# Design review: a minibinder against Hsp33

The target was the molecular chaperone Hsp33 from Alphaproteobacteria: MDNISLPYKIENVSAHGRVVRLGSVINEIIMRHDYPEAVSALLGEAVVLTAMLASSMKFEGRFVVQTQSTGPVSMLICDARSDGSLRGYAKLDKEAFAALGESPSQQDMLGTGHIAFTVDQGTDMENYQGIVPLEDNLLAAALAYFDGSEQVLTHLKLTAMPLFRPGGDMEWRAGGIMIQQTALQGGSDTSRTSTQDDWVRMQTLMETTGPDELLDPELSPEQLVYRLYNEDGVRVFDVKDFSFNCGCSRTRIENMLNSFPEEDILSMQEEGQVTVTCEFCNEVYQFDAQSFKEVPIN

The starting design was an 80-residue minibinder: MEEIYVREFENERTGRLRPAVFPGEPTEWQRRIARRLLNRYPAAYVYAMSTDEVDTVTFGLRLDDDETDLVYYRLKRRRR

The site had two main parts. One was a target sheet carrying Arg62, Gln68, Ser74 and Met75. The other included the helical region around target Met256, Phe260 and Asp264, which met binder helix 1, and the stretch from target Thr275 to Glu279, which paired with binder strand 5.

Every binding verdict here came from a prediction, and the structures too were computed rather than measured. Each mutant was built on the best design so far, called the reference, and compared with it. All swaps were in the binder.

## Strands 2 and 3 against the target sheet

In a word, the predicted effect of Pro23→Phe was neutral. On strand 2, proline had made no steady target contact, whereas the phenyl ring lay against target Ser74 and Met75. Contacts shifted elsewhere too, with binder Tyr41 and Thr58 each losing a hydrogen bond, which may have offset the added packing. The swap was not kept.

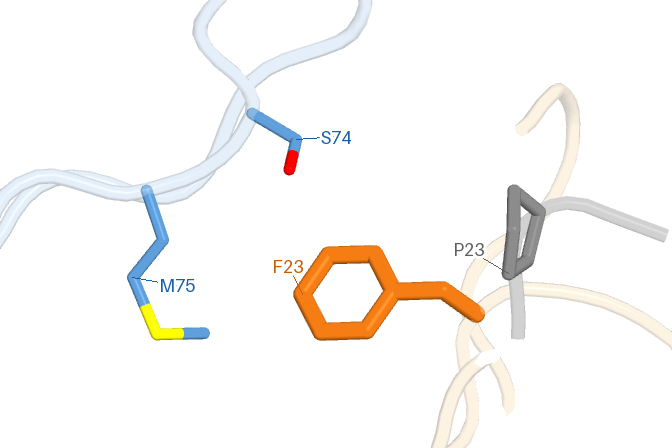
Pro23→Phe beside target Ser74 and Met75, with the old side chain gray, the new one orange and target residues blue. Only one of the repeated predictions is pictured each time, with dashes for its possible hydrogen bonds; the description keeps to bonds found in a majority of the models.

The Tyr45→Ala mutant seemed, in the prediction, to bind about as strongly as the reference. Removing the ring from strand 3 ended its contact with target Gln68, and alanine found no partner, suggesting that this contact contributed little. The reference stayed.

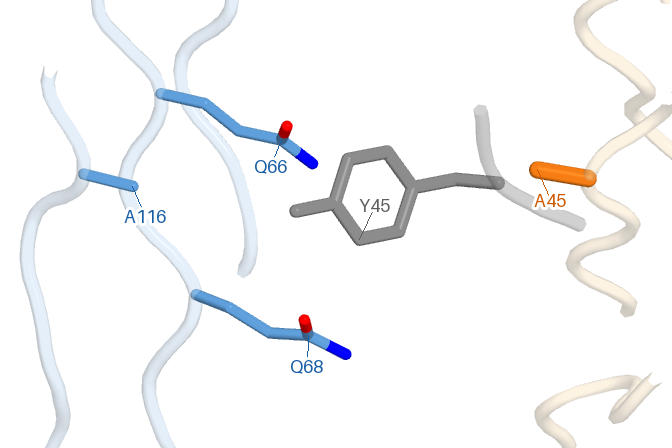
Tyr45→Ala with target Gln66, Gln68 and Ala116.

## Helix 1 and the paired strand

With Leu37→His/Tyr41→Phe, the modelled complex seemed more loosely bound. In the reference, binder Leu37 on helix 1 rested on target Phe260, and binder Tyr41 in the following loop hydrogen-bonded to target Ser259. Histidine is more polar than leucine and phenylalanine lacks the hydroxyl, so either swap could have hurt. The mutant could not be placed reliably on the target and was dropped.

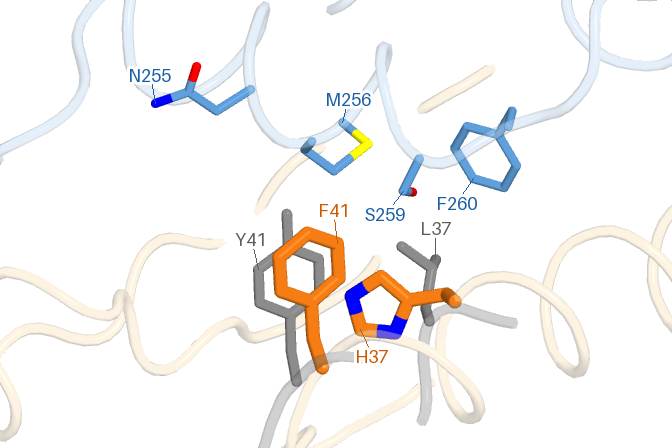
Leu37→His/Tyr41→Phe with target Asn255, Met256, Ser259 and Phe260.

The short verdict on Leu37→Glu/Arg74→Gln was far worse predicted binding. Again no dependable binding geometry emerged, and the pair was discarded. Glutamate put a charge where leucine had met target Phe260. On strand 5, glutamine could not replace binder Arg74's salt bridge to target Glu279. Both were plausible costs, but their shares could not be separated.

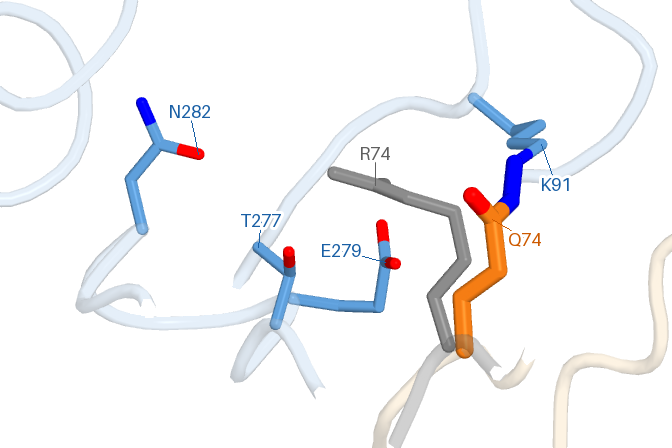
Arg74→Gln with target Lys91, Thr277, Glu279 and Asn282.

## The N-terminus and strands 4 and 2

The Glu2→Arg/Arg62→Pro mutant was predicted to bind more strongly than the reference. Binder Glu2 had lacked a steady partner, and arginine only grazed target Asp93. On strand 4, binder Arg62 gave up a salt bridge to target Asp120 and contact with target Thr123, while the proline's backbone hydrogen-bonded to target Arg252.

Elsewhere, binder Thr68 gained a hydrogen bond to target Asp120, and binder Asp69 a salt bridge to target Arg81. Proline may have helped settle that neighboring loop, though neither swap was tested alone. Both were carried forward.

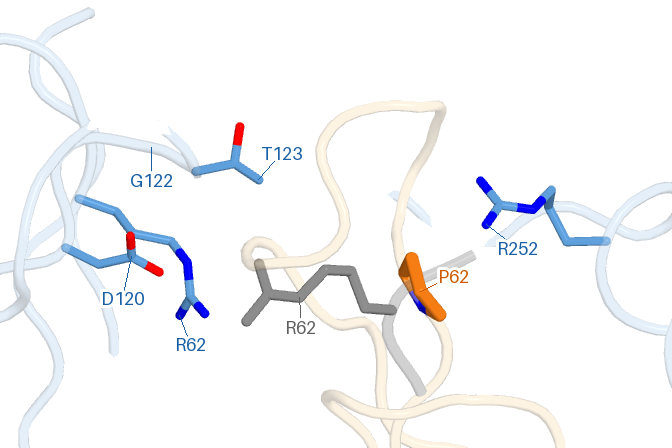
Binder Arg62→Pro with target Arg62, Asp120, Thr123 and Arg252.

With Pro23→Phe on this new reference, the computed complex seemed more tightly bound. Where proline had no steady contact, the ring now reached target Gln68 as well as Ser74 and Met75. Binder Arg2 also formed a backbone hydrogen bond with target Thr70, and binder Ile4 settled against target Ser69. This broader patch may explain why a previously neutral swap helped here. It was kept.

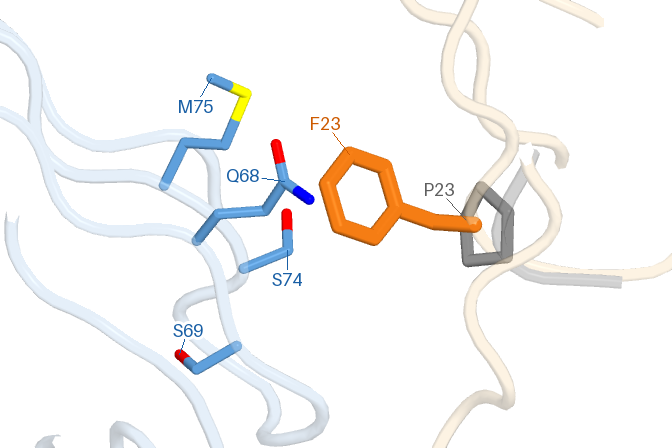
Pro23→Phe with target Gln68, Ser69, Ser74 and Met75.

## The charged side of helix 1, with strands 5 and 2

Put briefly, the prediction for Arg32→Asn/Lys76→Val was far worse. Binder Arg32 had formed a salt bridge with target Asp264, while the shorter, neutral asparagine made no steady contact. On strand 5, lysine's packing against target Thr275 gave way to valine's glancing contact with target Met268. Binder Trp29 and Leu75 also lost hydrophobic contacts, suggesting a wider loosening. Neither swap was retained.

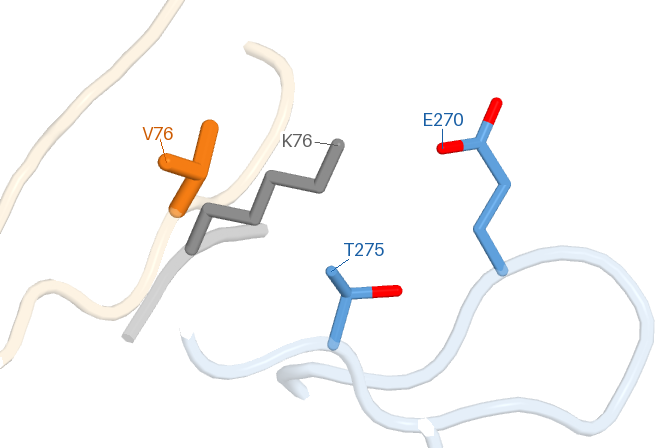
Lys76→Val with target Glu270 and Thr275.

The Phe23→Ile/Arg32→Gly mutant appeared, as modelled, to bind less strongly than the reference. Isoleucine held none of the ring's contacts with target Gln68, Ser74 and Met75. Glycine removed the salt bridge to target Asp264 and generally destabilizes helices. Both mutants lacking binder Arg32 thus fared worse, although each carried a second swap. The reference was unchanged.

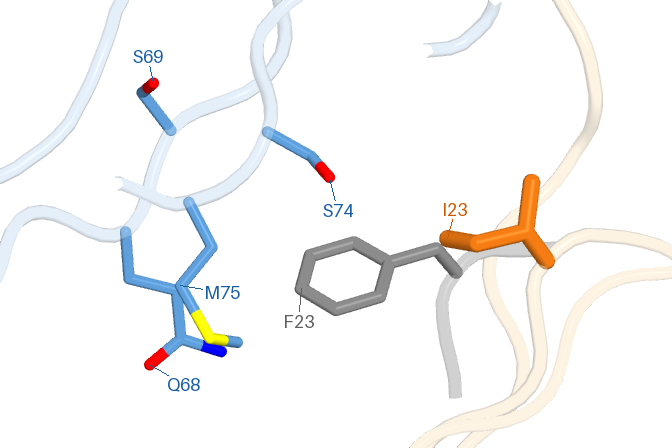
Phe23→Ile with target Gln68, Ser69, Ser74 and Met75.

## The binder sheet and its acidic loop

With Tyr45→Glu, the predicted complex seemed more tightly bound. In this reference the tyrosine had no steady target contact, whereas glutamate formed a salt bridge with target Arg62. Since alanine here had been neutral, albeit in an earlier background, the gain probably came from adding the charge rather than removing the ring. This mutant became the reference.

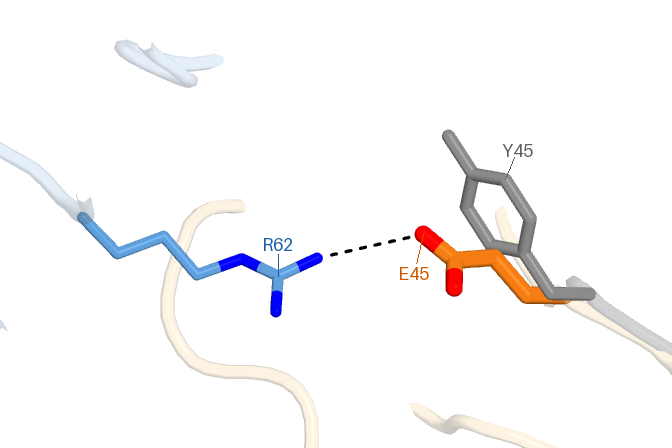
Tyr45→Glu with target Arg62.

One word summed up the prediction for Ile4→Met/Asp64→Phe: worse. On strand 1, methionine preserved isoleucine's contacts with target Ser69 and Thr70 and added target Gln68. In the loop, binder Asp64 lost its salt bridge to target Arg252, and phenylalanine found no partner. That loss was a possible cause, though binder Asp65 took over the bridge, so the contacts explained the result only partly. The pair was set aside.

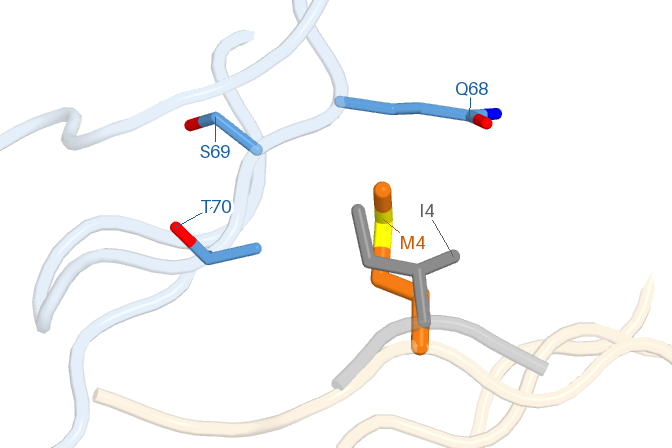
Ile4→Met with target Gln68, Ser69 and Thr70.

The Phe59→Val/Leu63→Ser mutant was computed to bind more strongly than the reference. On strand 4, phenylalanine had leaned on target Met256, which valine merely brushed. In the loop, leucine had skimmed target Gly247 and Arg252, and serine skimmed only the latter. Binder Glu67 gained contact with target Gly122, but the contacts offered no clear reason for the improvement. Both swaps were carried forward.

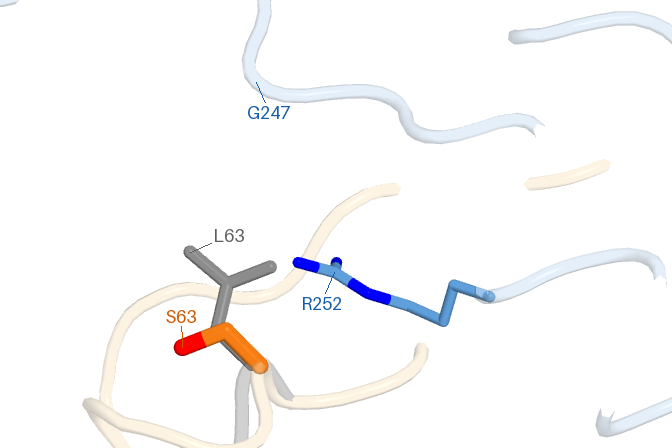
Leu63→Ser with target Gly247 and Arg252.

## Around strand 3 and the end of strand 5

With Thr51→Asp, the modelled complex seemed just as tightly bound. The loop threonine had touched target Asp93, while aspartate made no steady contact, perhaps because like charges repel. The lost contact apparently mattered little, and threonine stayed.

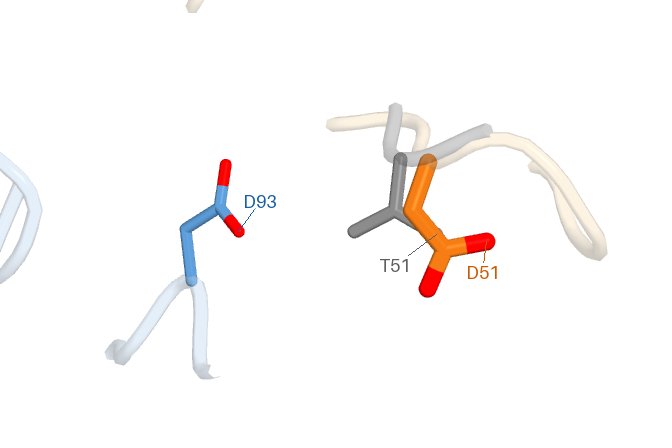
Thr51→Asp with target Asp93.

Neutral was the word for the predicted effect of Tyr47→Phe/Lys76→Arg. On strand 3, phenylalanine still met target Met75 and Ile77 but lost tyrosine's hydrogen bond and packing with target Gln66. Arginine preserved lysine's contact with target Thr275 and added a salt bridge to target Glu270. These conservative swaps may have been harmless individually or may have cancelled out. Neither was kept.

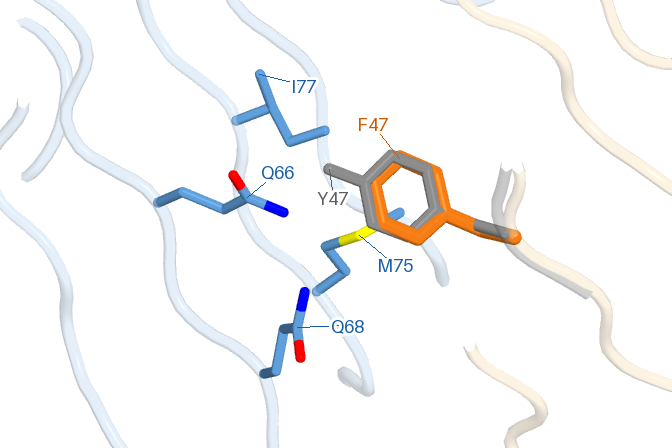
Tyr47→Phe with target Gln66, Gln68, Met75 and Ile77.

The Arg78→Ser mutant was predicted to bind about as strongly as the reference. A salt bridge to target Glu270 became a hydrogen bond to the same residue, suggesting that a small polar side chain sufficed at this end of strand 5. The reference stood.

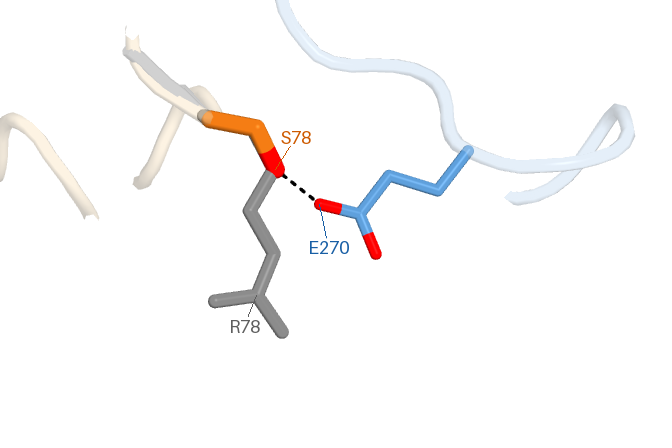
Arg78→Ser with target Glu270.

## The whole interface

The best design carried Glu2→Arg/Pro23→Phe/Tyr45→Glu/Phe59→Val/Arg62→Pro/Leu63→Ser. Its predicted binding ranked far above that of the start, and its interface was modelled with confidence.

Its sequence was: MREIYVREFENERTGRLRPAVFFGEPTEWQRRIARRLLNRYPAAEVYAMSTDEVDTVTVGLPSDDDETDLVYYRLKRRRR

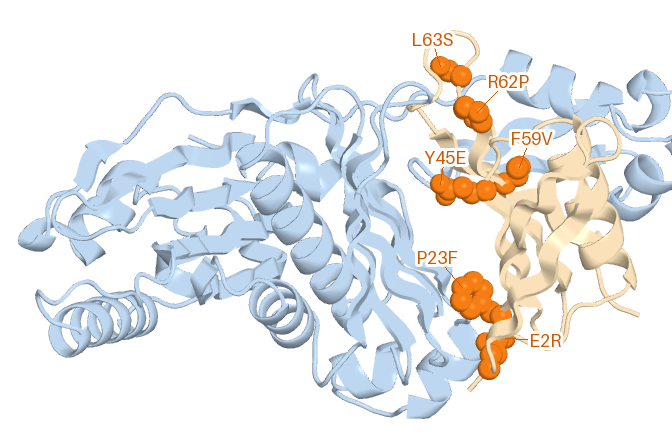
The whole final complex, with the target pale blue, the binder pale orange and side chains that differ from the start as orange spheres.

Against the target sheet, the predictions favored an aromatic ring at binder position 23, given a suitable background, and an acid at 45 facing target Arg62. Binder Arg2 with Pro62, and Val59 with Ser63, were supported only as pairs. Binder positions 51 and 78 tolerated the swaps tried.

Across the rest of the site, the favored designs kept hydrophobic binder Leu37 and Leu75 against target Met256 and Phe260, and binder Arg32 opposite target Asp264. Binder Asp66 and Asp69 met target arginines. Strand 5 paired through binder Tyr72 and Arg74, with a long basic side chain at 76.

The predictions argued against polar or charged residues at binder position 37, and against removing the charges at 32, 64, 74 or 76. Each of these cautions rested on double mutants, so none could be pinned on a single swap.